A tyrosine on an exposed strand, flanked by an arginine and a histidine, marks this site on a 2Fe-2S iron-sulfur cluster binding domain-containing protein from Eubacteriales. The binder is an antibody Fv, numbered sequentially along each chain. All structures and effects on binding come from a prediction model, not from measurement.

Target sequence: MNDYRITDGATGEAFLCHSDENLLAAMRRSGKGPIKTGCFGGGCGVCKVRISDGRYHVFKKMSRAHISPEEEEQSIVLACCVKPLSNITLIKA

Starting design: VH: EVQLVESGGGLVQPGGSLRLSCAASGFTISKSRMHWVRQAPGKGLEWVASILLVSGKTSYADSVKGRFTISADTSKNTAYLQMNSLRAEDTAVYYCARQPVMDDDGIVDPNRAFLYWGQGTLVTVSS VL: DIQMTQSPSSLSASVGDRVTITCRASQSIFRRLAWYQQKPGKAPKLLIYSATRLQSGVPSRFSGSRSGTDFTLTISSLQPEDFATYYCQQLWTGILTFGQGTKVEIK

A model of the two together, with the target as the first chain:
Amino acid sequence: MNDYRITDGATGEAFLCHSDENLLAAMRRSGKGPIKTGCFGGGCGVCKVRISDGRYHVFKKMSRAHISPEEEEQSIVLACCVKPLSNITLIKA
Amino acid sequence: EVQLVESGGGLVQPGGSLRLSCAASGFTISKSRMHWVRQAPGKGLEWVASILLVSGKTSYADSVKGRFTISADTSKNTAYLQMNSLRAEDTAVYYCARQPVMDDDGIVDPNRAFLYWGQGTLVTVSS
Amino acid sequence: DIQMTQSPSSLSASVGDRVTITCRASQSIFRRLAWYQQKPGKAPKLLIYSATRLQSGVPSRFSGSRSGTDFTLTISSLQPEDFATYYCQQLWTGILTFGQGTKVEIK
């Protein structure tokens, strides 16, 4: 099991995310990252981030209601739907 | 082995139309973003258009919007560029290029660039 | 649209010289930058991706670096086969842009 360093590209703030952990869970556990409020009641639309660097796995299907084709093309994802495969830099989308 | 082969270039009058093809082999275009890039004689590279096959989303440079249409036929593993209302400044060698997006396992590497290019096809727009 | 300002537009150098080509992005593009080499009559060839990563099969005399929005391609010891035009490309937005190119001539 690997831990990856996740960096907020706007602030330089960093935290760890386990390889089996989604990015939103790591932000909530650490209290760090660009998503300052959680997704309540399953509204993952507020956890939208852009991956500026690093590889990731989309392990959970992301709804077109939240991620448009243009957003997907730009590596905009729902943080609750992706796990890191390398160190990641991300920004709030 | 990955190959991209452009065809359909030629001489055309201003105001005319031409359709370019980019036949792909060695991979399935359905998991790629396919691009057209052009180069006028003696000039630099200019990105023209792209299509993200998984969604069908297209993007165009301002210089060609409204005149060019990128499309694809996944059953033929081929991308196309329909060029209408051609102008002298559209004279260029047109390349197609591949940008991988996502593998079958949902793994994404957004830092990938254009590793594979075709040989180019010349379009000349002249009276 | 992101402008990529590439410099110089051309240069002449001798075999063995260290050659440096720069690109500046008009806004942050993080590491979403590639470098290509193009010889006359040929398609571009990928040299560097992700700003600093050498593409397989490319000689180690080529390297890339990044400082903020400034990107550099370096050829540590110019060889006769390195006569070509070099382009940077940003891949951060959905509207991709190339730098204007740098023609490298061997004296």

That tyrosine is target Y56, and the heavy-chain CDR-H3 loop runs alongside it. CDR-H1 and CDR-H2 face the target's helical E70 and E73, while the light chain covers target R50 to D53 and I91. Each variant is compared with the working design, the best so far.

What happens with light-chain R31->K and R32->N together? In CDR-L1, R31 forms a salt bridge with target D53, while R32, close to target R50, hydrogen-bonds to S75 and the I51 backbone.

Prediction: The variant is expected to be a much weaker binder, and the model cannot place it reliably. Either substitution could be responsible.

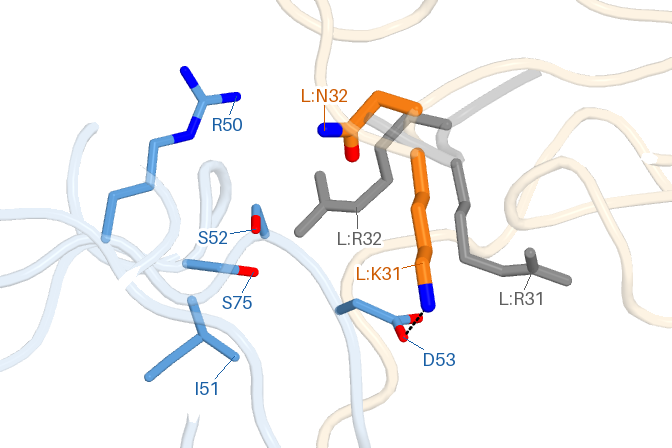
Light-chain R31->K and R32->N near target R50, I51, D53 and S75, with old side chains gray, new ones orange and target residues blue. The close-ups each come from a single predicted structure, whose polar contacts are dashed; a bond that most other predictions lack is treated as absent in the text.

What about light-chain R32->N alone, changing the partner of target I51 and S75 but keeping R31?

Prediction: Predicted affinity is again far lower, with no dependable pose. This substitution suffices for the loss, probably because asparagine is too short to reach arginine's hydrogen-bond partners.

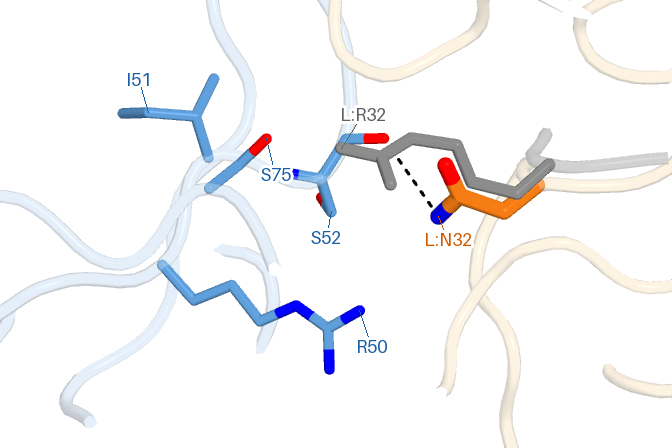
Light-chain R32->N beside target R50, I51, S52 and S75.

How does light-chain R32->L fare, trading those hydrogen bonds and the like charge near target R50 for a hydrophobic side chain?

Prediction: It is inferior by the score, and its placement is uncertain. Any relief from repulsion apparently cannot repay the lost hydrogen bonds.

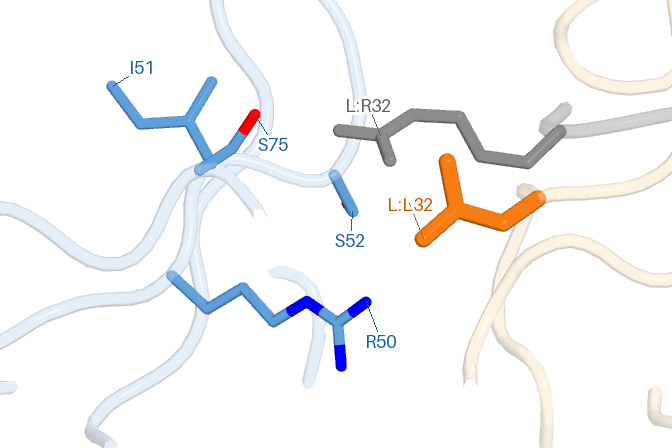
Light-chain R32->L with target R50, I51, S52 and S75.

What does light-chain W92->E do in CDR-L3? The tryptophan lies against target R50, S52 and I91, and its backbone hydrogen-bonds to R50.

Prediction: The predicted effect is strongly negative, and no convincing complex emerges. Glutamate could in principle pair with target R50, but it likely cannot replace the ring's broad surface.

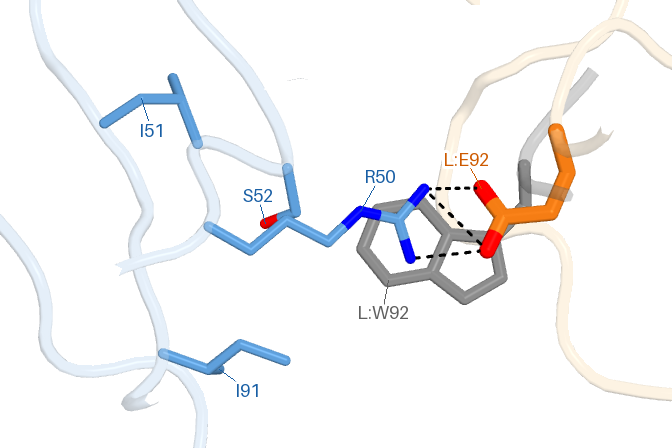
Light-chain W92->E near target R50, S52 and I91.

Now consider heavy-chain V108->T with light-chain S50->T: what follows? V108 rests on target Y56 and pairs with it backbone to backbone; S50, in CDR-L2, only grazes target D53.

Prediction: The pair is expected to be a weaker binder. Both threonines keep the old contacts, and heavy-chain S55 and V101 gain contacts with target E70 and E73, so the contacts do not explain the loss.

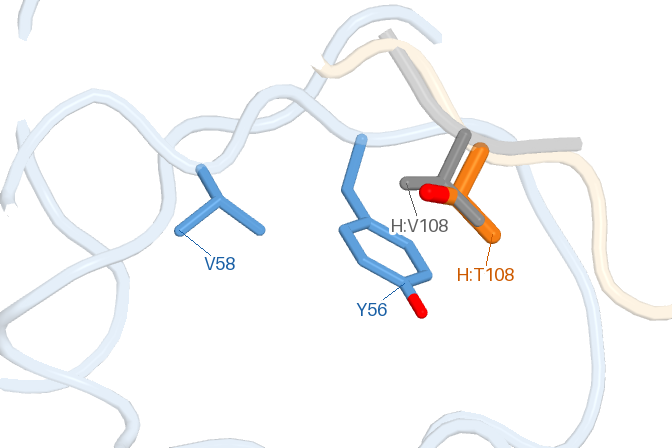
Heavy-chain V108->T with target Y56 and V58.

What comes of heavy-chain G106->R? This CDR-H3 glycine meets the target only through a backbone hydrogen bond with V58.

Prediction: Predicted affinity is higher, and R106 enters the working design. The backbone pairing survives, and arginine adds packing on target V58 and another hydrogen bond to its backbone, plausibly securing the loop along the strand.

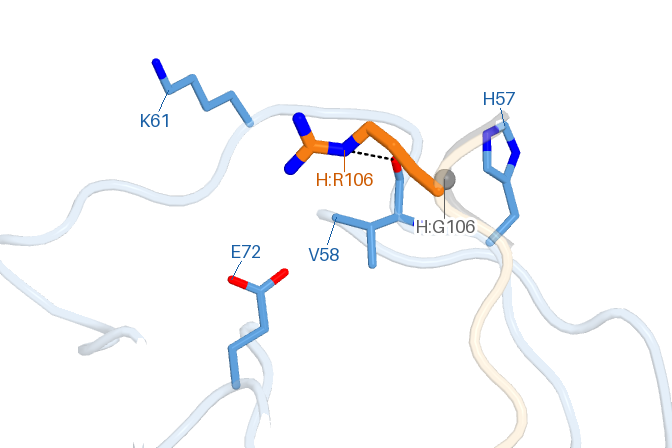
Heavy-chain G106->R among target H57, V58, K61 and E72.

How does heavy-chain V108->Y compare, putting an aromatic ring where valine lies against target Y56?

Prediction: This variant is superior by the score and becomes the working design. Tyrosine keeps the backbone bond, packs against target Y56, V58 and E72, and hydrogen-bonds to E72. Bridging strand and helix seems to outweigh the packing lost between heavy-chain R33 and target E73.

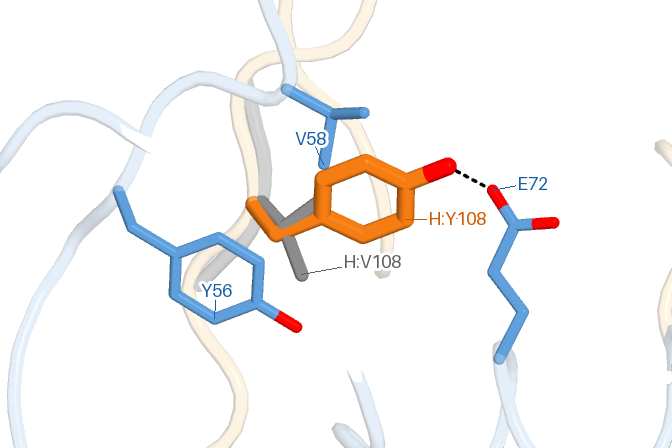
Heavy-chain V108->Y with target Y56, V58 and E72.

What does light-chain R32->N do in this background? The arginine now hydrogen-bonds to the target S52 backbone as well as to I51 and S75.

Prediction: Predicted affinity falls steeply. This time there is a pose to inspect, and asparagine merely brushes target S52, supporting the idea that reach matters. Extra packing by heavy-chain P110 does not compensate.

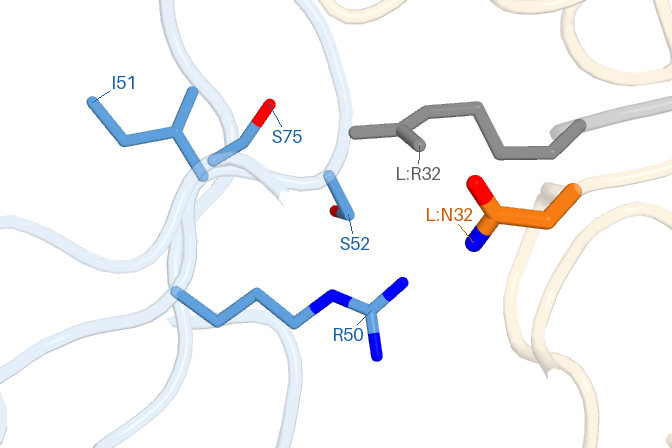
Light-chain R32->N alongside target R50, I51, S52 and S75.

And light-chain W92->Q, with a neutral amide replacing the ring that covers target R50, S52 and I91?

Prediction: A much weaker binder is expected. Glutamine scarcely reaches target R50, and light-chain R32 and heavy-chain N111 each lose a hydrogen bond to the target backbone. The ring may help seat its neighbors too.

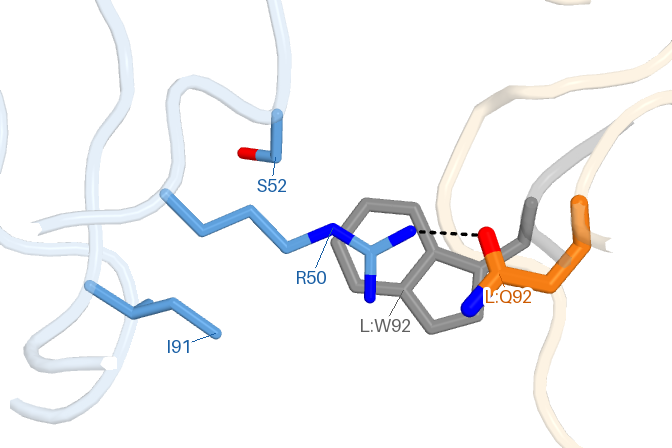
Light-chain W92->Q beside target R50, S52 and I91.

What is the effect of heavy-chain Y108->L? The tyrosine touches target Y56 and V58 and hydrogen-bonds to E72.

Prediction: The variant is far inferior by the score. Leucine holds on to target Y56 and V58 but loses E72, and heavy-chain I107 and N111 each give up a contact. Valine also lacked the E72 bond, so leucine's shape may contribute by shifting the loop.

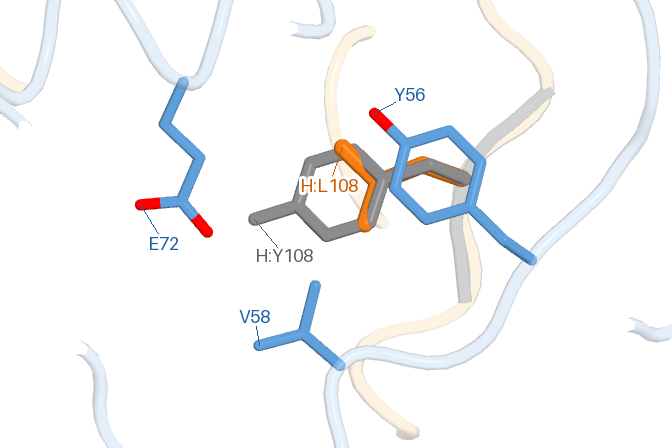
Heavy-chain Y108->L with target Y56, V58 and E72.

How about light-chain W92->R, a long, charged side chain in place of the ring on target R50, S52 and I91?

Prediction: The predicted effect is sharply negative, leaving no trustworthy pose. Repulsion from target R50 is possible, but acidic, neutral and basic replacements all lose heavily, which points to the missing ring.

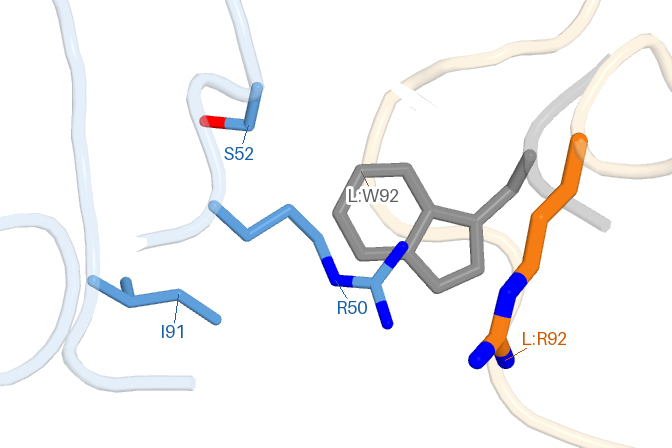
Light-chain W92->R near target R50, S52 and I91.

What if heavy-chain Y108->V is combined with D109->W? Y108 spans target Y56, V58 and E72, while D109 lies against target R55.

Prediction: The variant is expected to be a stronger binder, and both substitutions are carried forward. Valine keeps only target Y56, while tryptophan covers G54 and R55. Heavy-chain I107 also reaches target R55, and R33 and S59 gain contacts with E73. Since valine previously trailed tyrosine, tryptophan is the likely source of the gain, perhaps by laying its ring along the arginine.

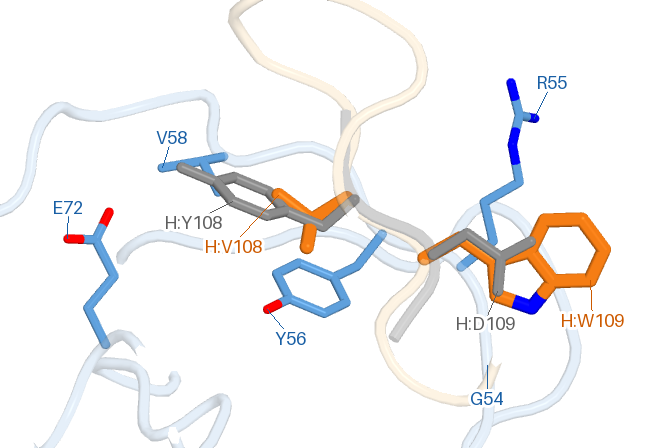
Heavy-chain Y108->V and D109->W with target G54, R55, Y56, V58 and E72.

What results from light-chain R32->S with T93->F? R32 hydrogen-bonds to the target I51 and S52 backbone; T93, in CDR-L3, just skims target Q74.

Prediction: Predicted affinity is much lower, and the model settles on no clear pose. Losing R32 fits the earlier pattern, though the phenylalanine's share is unknown.

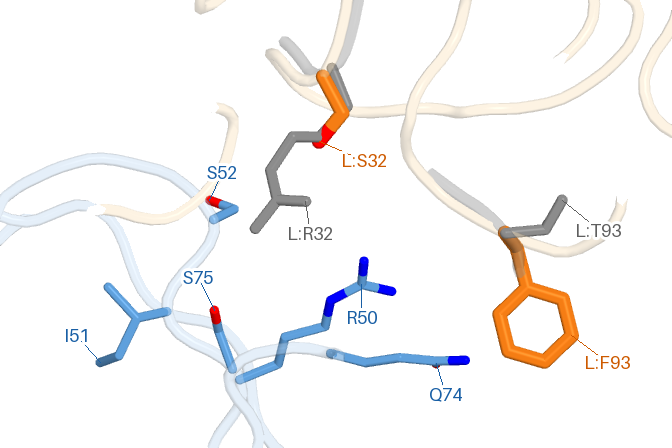
Light-chain R32->S and T93->F near target R50, I51, S52, Q74 and S75.

What does light-chain L91->F change? This CDR-L3 leucine makes only glancing contact with target R50.

Prediction: The predicted effect is about neutral, and the working design keeps leucine. Phenylalanine finds no lasting target contact, although light-chain W92 now packs against target S52. The position seems peripheral to the interface.

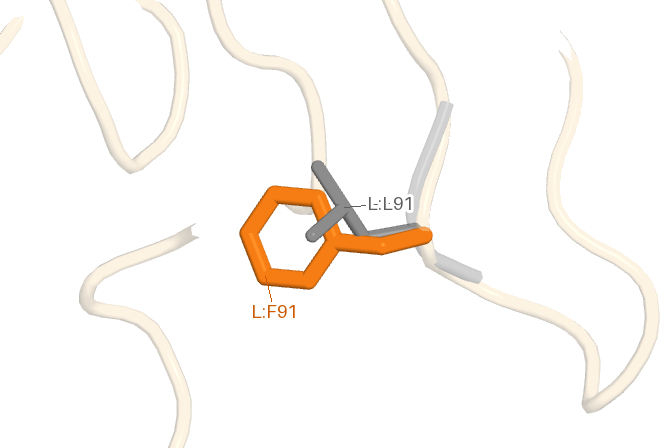
Light-chain L91->F, with no target residue close enough to draw.

How does heavy-chain R106->K compare? Here the arginine rests on target H57, pairs with the V58 backbone and hydrogen-bonds to the F59 backbone.

Prediction: The two are roughly level by the score, and arginine stays. Lysine retains only the pairing with target V58, suggesting that arginine's particular extra contacts are dispensable and that a long, basic side chain is enough.

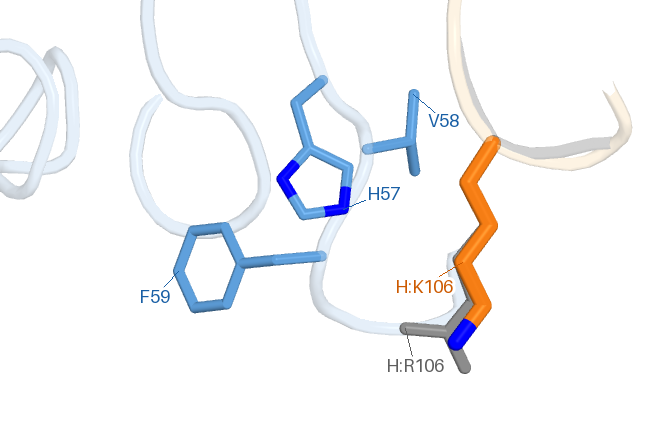
Heavy-chain R106->K with target H57, V58 and F59.

What happens with heavy-chain I107->G and W109->D? I107 packs against target R55 and L85, and W109 against G54 and R55.

Prediction: This is expected to be a far weaker binder. Glycine hardly meets target Y56 and L85, and aspartate keeps only R55. Heavy-chain R106 loses its pairing with target V58, and K57 and S59 lose their bonds to E73. Less packing and a more flexible loop may both contribute.

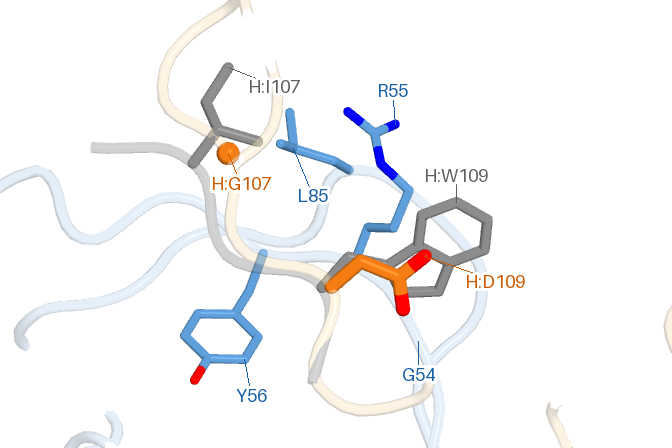
Heavy-chain I107->G and W109->D among target G54, R55, Y56 and L85.

What about light-chain F30->T? This CDR-L1 phenylalanine sits against target G9 and I91.

Prediction: Predicted affinity drops greatly, and the pose becomes uncertain. Small, polar threonine probably cannot cover this nonpolar patch.

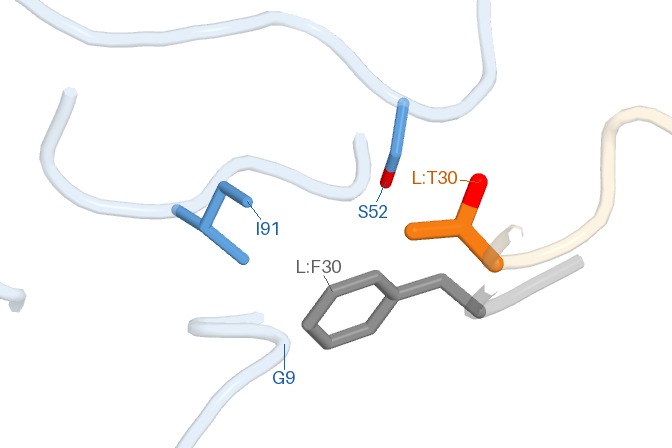
Light-chain F30->T near target G9, S52 and I91.

How do heavy-chain S55->G and R106->G fare together? S55, in CDR-H2, lightly touches target R64, P69 and E72, while R106 engages H57, V58 and F59.

Prediction: The variant is greatly inferior by the score and cannot be placed reliably. Removing R106 undoes an earlier gain, but the starting design held a pose with glycine there, so S55->G or the combination may add to the loss.

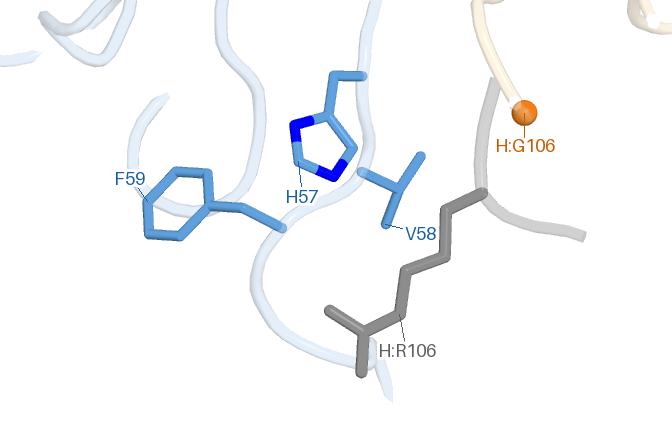
Heavy-chain R106->G, with the variant laid onto the earlier design's pose, beside target H57, V58 and F59.

The best design overall carries heavy-chain G106->R and D109->W, with valine restored at 108. Its modelled interface is confident, and it is expected to be a much stronger binder than the start.

Final design: VH: EVQLVESGGGLVQPGGSLRLSCAASGFTISKSRMHWVRQAPGKGLEWVASILLVSGKTSYADSVKGRFTISADTSKNTAYLQMNSLRAEDTAVYYCARQPVMDDDRIVWPNRAFLYWGQGTLVTVSS VL: DIQMTQSPSSLSASVGDRVTITCRASQSIFRRLAWYQQKPGKAPKLLIYSATRLQSGVPSRFSGSRSGTDFTLTISSLQPEDFATYYCQQLWTGILTFGQGTKVEIK

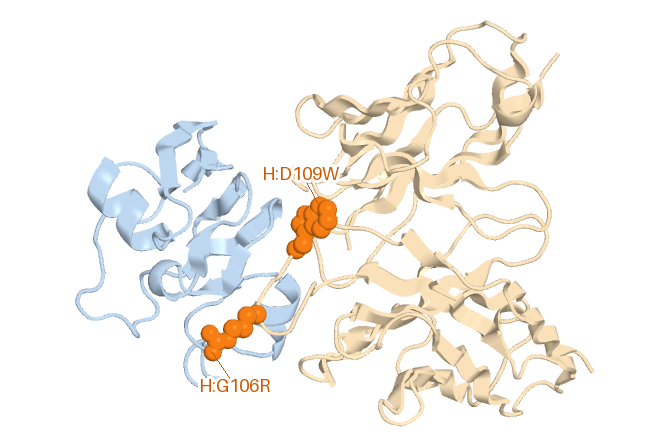
The whole final complex, with the target pale blue, the binder pale orange and side chains that differ from the start as orange spheres.

For this target, the predictions favor a CDR-H3 that pairs with the backbone of target Y56 and V58. Heavy-chain 106 does well with arginine or lysine, and 109 with tryptophan over target G54 and R55, beside the packing of I107. At heavy-chain 108, tyrosine reaching target E72 beats valine when 109 is aspartate; it is untested alongside W109. Heavy-chain R33, K57 and S59 meet target E73, and light-chain R31 and R53 meet target D53, though none is tested alone.

On the light chain, the predictions favor aromatic F30 and W92 around target I91, and the long hydrogen-bond donor R32 reaching the target I51 and S52 backbone despite nearby R50. They disfavor polar or charged replacements for those rings, shorter side chains at light-chain 32, leucine at heavy-chain 108, and the tested combinations that put glycine into the heavy-chain contact loops.